The surface that this binder covers is largely nonpolar, a patch of aromatic and aliphatic side chains on helices and neighbouring loops, with a few acidic groups among them. It belongs to a Desulfovibrionaceae protein containing an NADH:ubiquinone oxidoreductase 30 kDa subunit domain.

Target sequence: MFANEQAVSVDTLIPECQKRFDEGLRLVGVSVVELKKDDAFDLLYHFDKDLELSHLRLTVPRLEPVPSISGVYFPALLYENEIKDQFGVNFQNILIDFGCTLYLEPEVVKSPFCTFTYVKKEKGKEEA

The starting minibinder, 66 residues long: QILKIFIHEKEDYYVEFTVYEDDDGRLWATLRYTTKKNPNGISIPIRINKKETGRKMLDLIKKFFN

Structure prediction before any mutation:
């Protein structure tokens, strides 16, 4: 349990990330804990401002869709791809999806959610 | 060590993707994305399995910012 931690849900994750982005907090990491007894995951989003750490905790059933925060914190796509590859978390709408190539051999795809996803940015929309 | 790949600096933002090898031969990837509201937000690097993986990641990132 981290000091300065707030629990969120899949419906509040992005708004809470957006608030922190607007306040100037930087994202320093995303980590996962597998809760085998509950067939669930704890996802932890780690933030920093002025050497003060803060955290969001999201607990989800194994197959629950989790919205990507990469639209708010672009670098999160690295952590989300890593976690999807290693644990099979059901992330939705990661801006750049590497198709589970980070740790797995291409011939052995163990996660049902390892699909190649490419979201092409539209002119005008991204700038707005 | 290795390789630093610059991707793009545009009106309001800066993107830098880096693949590097540490002293133990492990490969890592990092992505830095900064804006006025969020300057210098570097992510903790992730492990990757081989250099070809890093090149494929670079190609996809370059394509996204086409």
């Amino acid at each position: 349990m981290f000091a300065n931690e707030q629990a969120v849900s899949v419906d509040t994750l992005i708004p809470e990330c957006q608030k922190r982005f607007d306040e100037g907090l930087r994202l320093v990491g995303v980590s996962v804990v597998e809760l085998k007894k509950d067939d669930a995951f704890d996802l932890l989003y780690h933030f920093d401002k002025d050497l003060e750490l803060s955290h969001l905790r999201l607990t989800v059933p194994r197959l629950e869709p989790v919205p990507s925060i990469s639209g708010v914190y672009f670098p999160a796509l690295l952590y989300e791809n890593e976690i999807k590859d290693q644990f099979g978390v059901n992330f939705q709408n990661i801006l750049i999806d590497f198709g589970c190539t980070l740790y797995l051999e291409p011939e052995v795809v163990k996660s049902p959610f390892c699909t190649f996803t490419y979201v092409k940015k539209e002119k005008g929309k991204e700038e707005a | 060590q290795i390789l630093k790949i610059f991707i793009h600096e545009k009106e309001d933002y800066y993107v830098e993707f880096t693949v590097y090898e540490d002293d133990d031969g492990r490969l890592w990837a990092t992505l830095r994305y900064t804006t006025k509201k969020n300057p210098n937000g570097i992510s903790i690097p992730i492990r990757i399995n081989k250099k070809e993986t890093g090149r494929k990641m670079l190609d996809l990132i370059k394509k996204f910012f086409n």

All structures and binding effects described here are predicted, not measured. Every mutation is in the binder and is made on the parent, the best design so far.

The first mutant changes phenylalanine 17 to tyrosine and threonine 53 to valine. Phe17 grazes the target's Leu78, and Thr53 rests on its Leu102. In this model, the pair appears to leave the binder far worse at binding. No reliable complex emerges, and neither conservative change can be blamed alone.

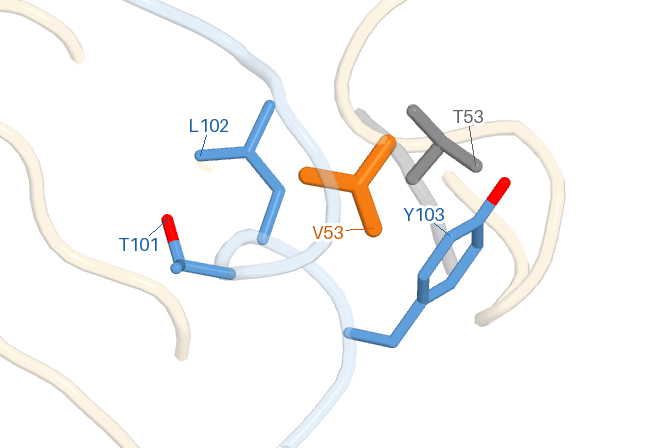
Threonine 53 to valine near target Thr101, Leu102 and Tyr103, with the old side chain gray, the new one orange and target residues blue. Throughout, dashed lines are the polar contacts of just the one model drawn; only those that persist from model to model count as bonds in the text.

Next come serine 43 to valine, on a strand against the target's Tyr79, and lysine 63 to tryptophan, at a helix position with no lasting target contact. Once both are made, the predicted interaction is severely undermined. The binder's placement becomes uncertain, and the old contacts do not explain why.

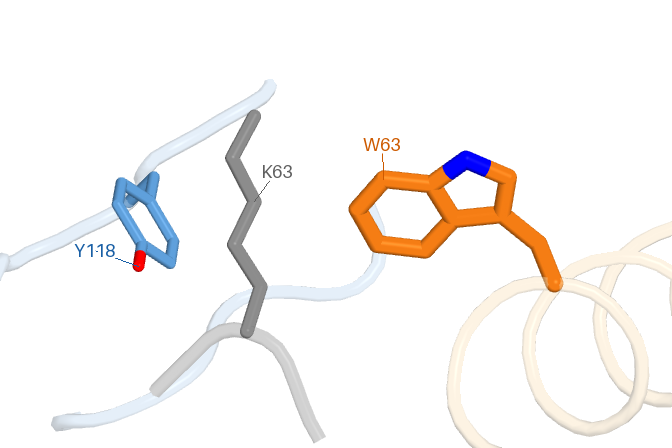
Lysine 63 to tryptophan near target Tyr118.

Asparagine 49 to lysine alters a loop residue whose backbone hydrogen-bonds to that of the target's Leu102. Carrying it, the binder forms a modelled interaction that roughly matches the parent's. The lysine lies against the target's Tyr103 instead, perhaps an even trade, and is not kept.

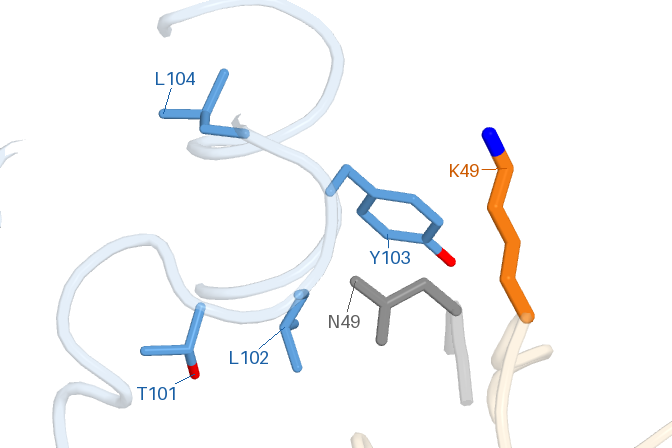
Asparagine 49 to lysine beside target Leu102 and Tyr103.

Lysine 50 to arginine is paired with phenylalanine 65 to histidine. Lys50 brushes the target's Glu105, while Phe65 packs against its Phe74. Predicted binding comes out much weaker than for the parent, with no dependable pose. A more polar ring may suit Phe74 poorly, though the arginine could also contribute.

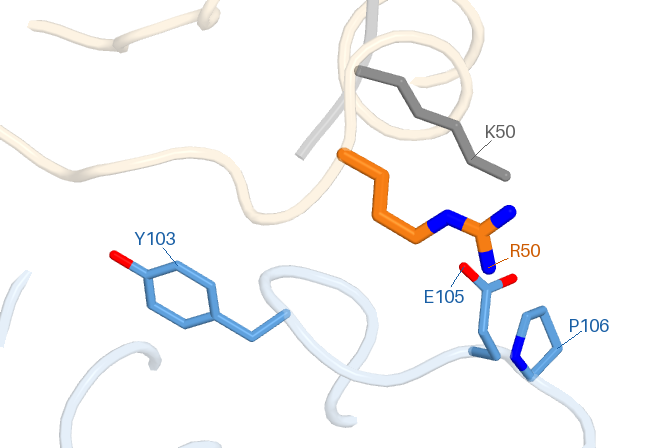
Lysine 50 to arginine near target Tyr103, Glu105 and Pro106.

Another mutant combines isoleucine 46 to asparagine with phenylalanine 65 to valine. Ile46 sits against the target's Leu78, Tyr79 and Glu82, and Phe65 against its Phe74. In terms of predicted binding, this is a long step backward. The complex is no longer well defined, plausibly because both mutations remove nonpolar surface.

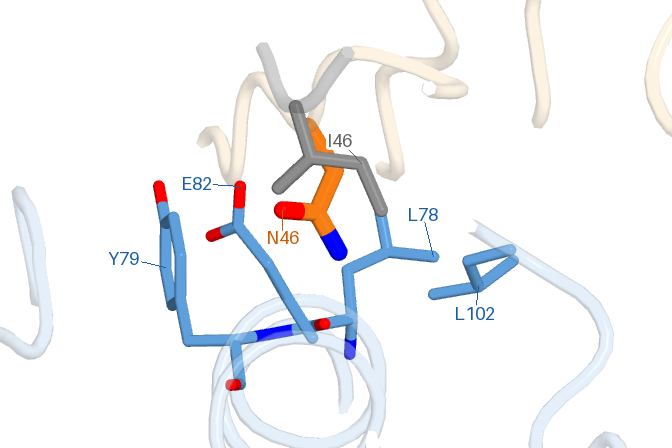
Isoleucine 46 to asparagine among target Leu78, Tyr79 and Glu82.

Methionine 57 to tyrosine replaces a helix residue lying on the target's Phe98 and Leu102. With it, the binder likely ranks far below the parent. The model finds no convincing arrangement, suggesting that a rigid, hydroxyl-tipped ring cannot fit where flexible methionine does.

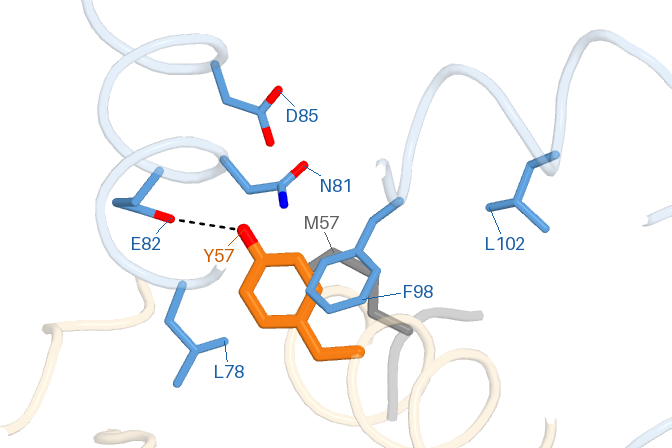
Methionine 57 to tyrosine near target Leu78, Phe98 and Leu102.

Phenylalanine 17 to leucine comes with phenylalanine 64 to tyrosine. Phe17 only skims the target's Leu78, whereas Phe64 meets its Phe74, Leu95 and Ile96. In this model, the mutant appears much poorer at binding and has no settled position. Burying a hydroxyl could be costly, as could disturbing the binder's own packing at position 17.

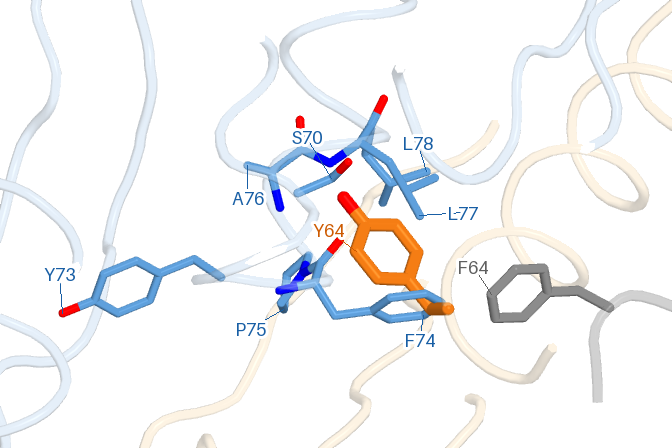
Phenylalanine 64 to tyrosine near target Tyr73, Phe74 and Leu77.

Threonine 35 to phenylalanine enlarges a loop residue just reaching the target's Phe21, while leucine 60 to valine shortens one touching its Phe98 and Phe116. Once these are made, the computed interaction is badly weakened. No trustworthy pose remains to show whether added bulk or lost reach matters more.

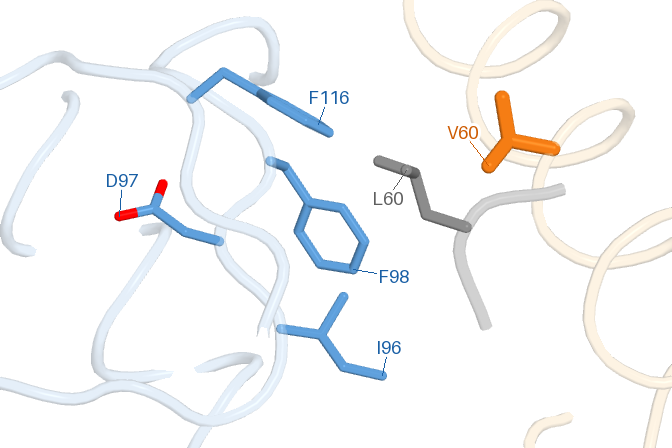
Leucine 60 to valine near target Ile96, Phe98 and Phe116.

Proline 45 to threonine changes a strand residue with no steady hold on the target. Carrying it, the binder forms a stronger predicted interaction than the parent. Thr45 itself only grazes the target's Tyr79, but binder Val15 now meets Phe74, and binder Tyr33 and Thr35 meet Phe21, although the backbone bond from Asn49 is lost. Threonine favors strands and restores the backbone NH that proline lacks, so the benefit is probably structural. This mutant becomes the parent.

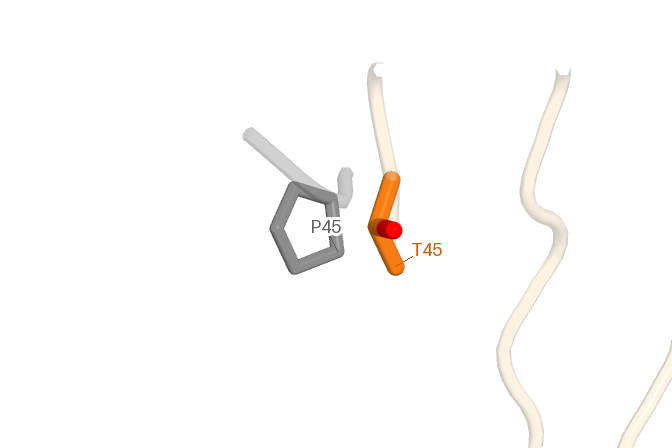
Proline 45 to threonine, with no target residue close enough to draw.

Phenylalanine 64 to valine shrinks the side chain facing the target's Phe74, Leu95 and Ile96. With this mutation, modelled binding comes out far weaker. Valine retains only Ile96, and although binder Leu60 also reaches that residue, contacts with the target's Phe21 and Leu25 are lost elsewhere. Nonpolar character without the ring's reach seems insufficient.

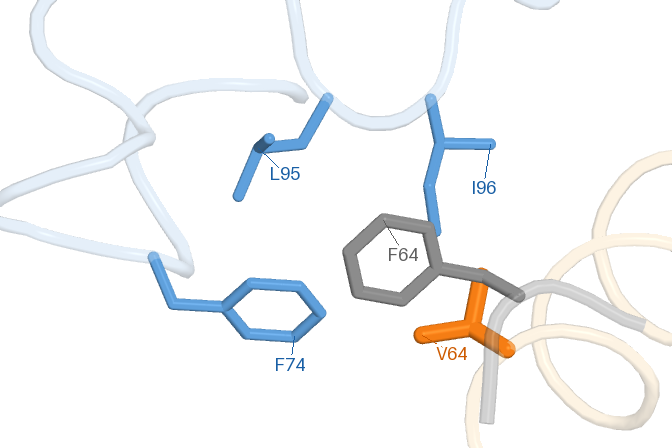
Phenylalanine 64 to valine beside target Phe74, Leu95 and Ile96.

Leucine 31 to valine is joined by phenylalanine 64 to serine. Leu31 nestles among the target's Phe74, Pro75, Leu77 and Leu78, and Phe64 shares Phe74 with it. For predicted binding, this is a major setback, leaving no credible complex. Losing the ring may be enough, as the previous mutant suggests, so the cost of Val31 is unknown.

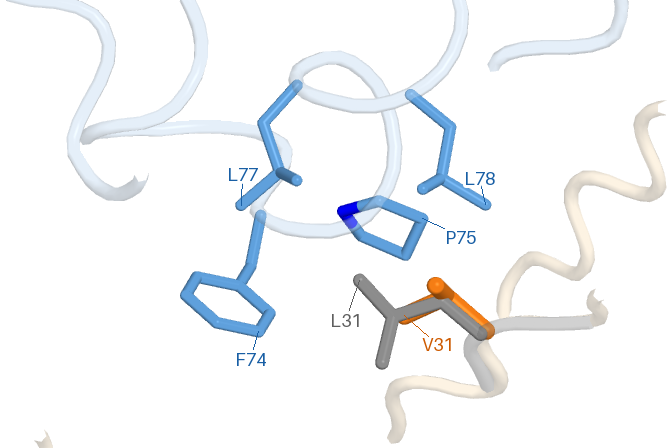
Leucine 31 to valine among target Phe74, Pro75, Leu77 and Leu78.

Asparagine 38 to histidine accompanies leucine 60 to glutamate. In the parent, Asn38 touches the target's Phe21 and Gly24 and hydrogen-bonds to its Leu25 backbone, while Leu60 lies on its Phe98. With both, the binder likely ranks far above the parent. His38 bonds to the Phe21 backbone and packs against Phe21, Gly24 and Leu25, and Glu60 still touches Phe98. Binder Ile42 gains the target's Arg26, and binder Arg47 a backbone bond to its Tyr103. An imidazole offers both a flat face and a hydrogen bond, which may suit this loop, but the credit cannot be divided. Both mutations are carried forward.

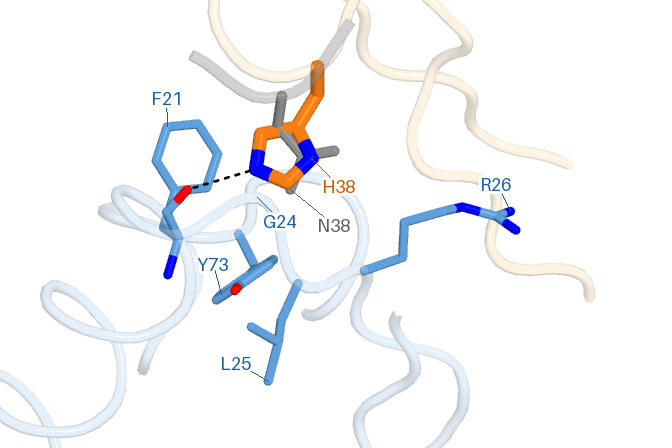
Asparagine 38 to histidine beside target Phe21, Gly24 and Leu25.

Tyrosine 33 to lysine is made with isoleucine 44 to alanine. Tyr33 covers the target's Phe21, Phe74 and Pro75, and Ile44 its Pro75, Leu78 and Tyr79. In this model, the pair appears to leave the binder better at binding. Lys33 keeps Phe74 and Pro75, Ala44 keeps all three partners, and the bond from binder Arg47 disappears. Slimmer side chains may let the sheet sit more comfortably, though the contacts alone do not explain the gain. This is the new parent.

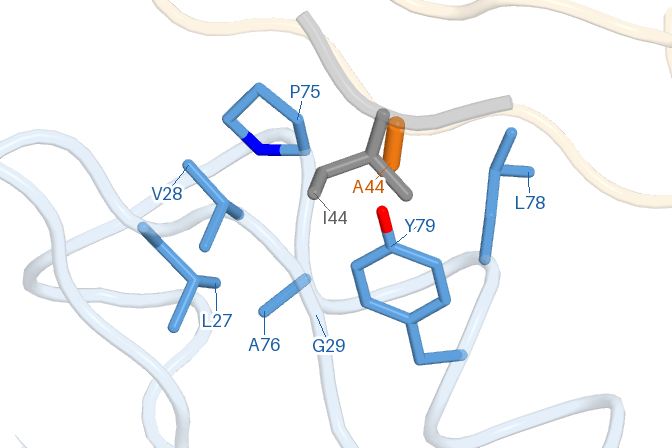
Isoleucine 44 to alanine near target Pro75, Leu78 and Tyr79.

Methionine 57 to serine shortens the residue spanning the target's Phe98 and Leu102. Once it is made, the predicted interaction is deeply undermined, and no clear binding mode survives. Together with the tyrosine result, this suggests a site needing a long, pliable, nonpolar chain.

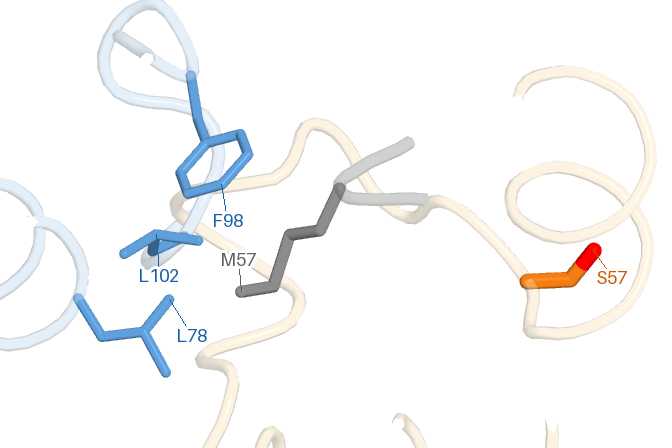
Methionine 57 to serine near target Leu78, Phe98 and Leu102.

Lysine 37 to tyrosine is combined with glutamate 60 to arginine. Lys37 lies against the target's Phe21 and Asp22 and hydrogen-bonds to the Asp22 backbone, while Glu60 touches its Phe98. Carrying both, the binder forms a far weaker modelled interaction, with no reliable placement. Removing a positive charge beside Asp22 or reversing the charge at position 60 could be responsible.

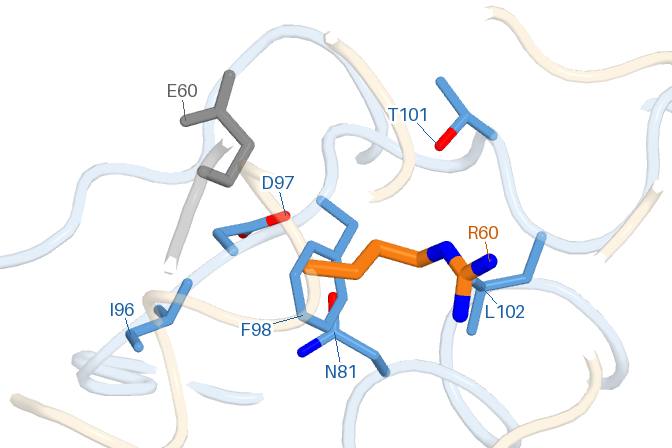
Glutamate 60 to arginine near target Ile96, Asp97 and Phe98.

Lysine 33 to tyrosine and histidine 38 to asparagine restore two starting residues. Lys33 rests on the target's Phe74 and Pro75, and His38 on its Phe21, Gly24 and Leu25. Predicted binding comes out weaker than for the parent. Tyr33 regains Phe21 and binder Lys37 forms a salt bridge with Asp22, but Asn38, while keeping its bond to Phe21, loses Gly24 and Leu25. This fits a role for the histidine ring without isolating it.

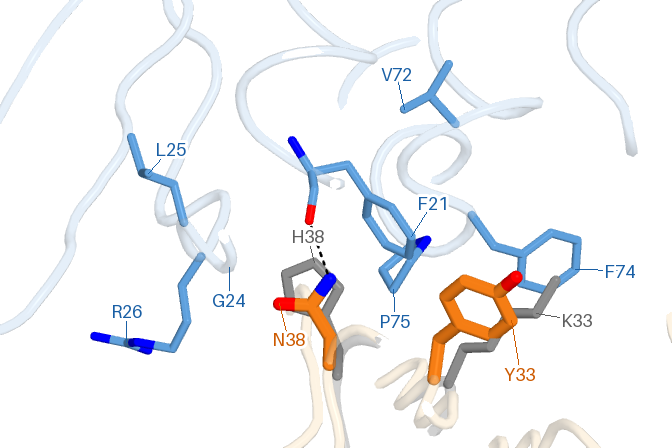
Histidine 38 to asparagine and lysine 33 to tyrosine, with target Phe21, Gly24, Leu25, Phe74 and Pro75.

Glutamate 60 to glutamine removes the charge from a residue leaning on the target's Phe98. In terms of predicted binding, it is neither a gain nor a loss. Gln60 keeps that contact, so the negative charge seems dispensable. Binder Arg47 bonds to the target's Tyr103 and binder Lys50 pairs with its Glu105, without net benefit, and the parent stands.

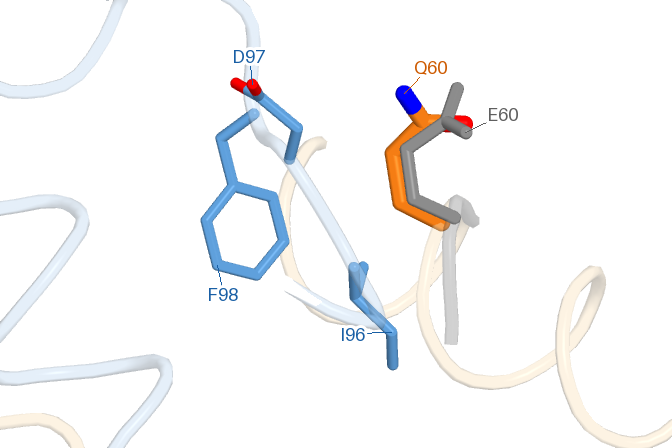
Glutamate 60 to glutamine near target Ile96, Asp97 and Phe98.

Lysine 37 to histidine goes with isoleucine 46 to valine. Lys37 engages the target's Phe21 and Asp22, and Ile46 its Leu78, Tyr79 and Glu82. With these, the binder likely ranks below the parent. Both new residues keep their neighbours, but the hydrogen bond to Asp22 is gone, binder Ala44 loses Leu78, and binder Ile61 loses Phe98. Those losses may outweigh new contacts from binder Arg47 and Met57.

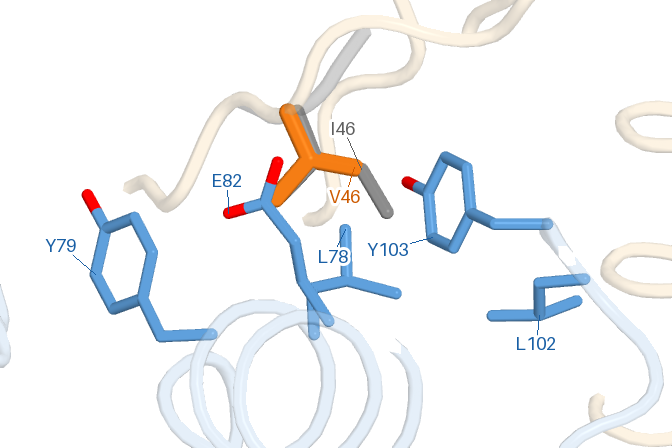
Isoleucine 46 to valine among target Leu78, Tyr79 and Glu82.

Isoleucine 46 to tryptophan puts an indole where the parent touches the target's Leu78, Tyr79 and Glu82. In this model, it appears to leave the binder far worse at binding. No confident complex forms, probably because the ring is too large for the space.

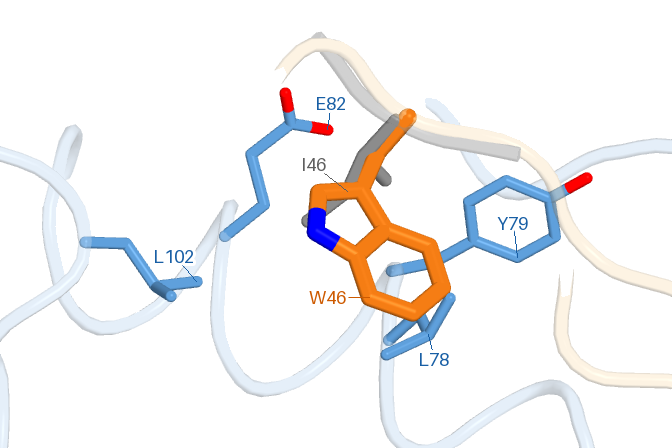
Isoleucine 46 to tryptophan near target Leu78, Tyr79, Glu82 and Leu102.

The best design overall carries tyrosine 33 to lysine, asparagine 38 to histidine, isoleucine 44 to alanine, proline 45 to threonine and leucine 60 to glutamate. Its modelled interface is confident, and it is predicted to bind far better than the starting design.

Final sequence: QILKIFIHEKEDYYVEFTVYEDDDGRLWATLRKTTKKHPNGISATIRINKKETGRKMLDEIKKFFN

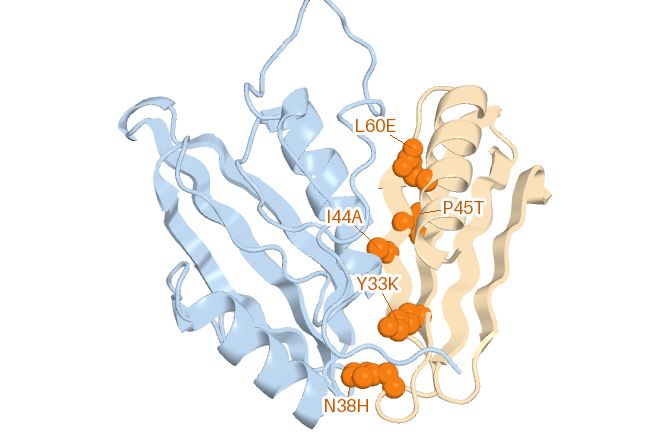
The final complex, with the target pale blue, the binder pale orange and side chains that differ from the start as orange spheres.

For this target, the predictions favor closely fitted nonpolar side chains over the central patch. The clearest needs are binder Phe64, spanning the target's Phe74, Leu95 and Ile96, and flexible Met57 on its Phe98 and Leu102. A medium aliphatic residue such as Ile46 suits the target's Leu78 and Tyr79. Binder Leu31 and Phe65 also cover Phe74, though they were changed only in pairs.

Around that core, the models prefer binder Lys37 and His38 against the target's Phe21 to Leu25, Lys33 together with a small Ala44 by its Pro75, and threonine over proline at strand position 45. Position 60 accepts glutamate or glutamine, and position 49 asparagine or lysine. The predictions argue against shrinking position 64, placing serine or tyrosine at 57, and crowding position 46 with tryptophan.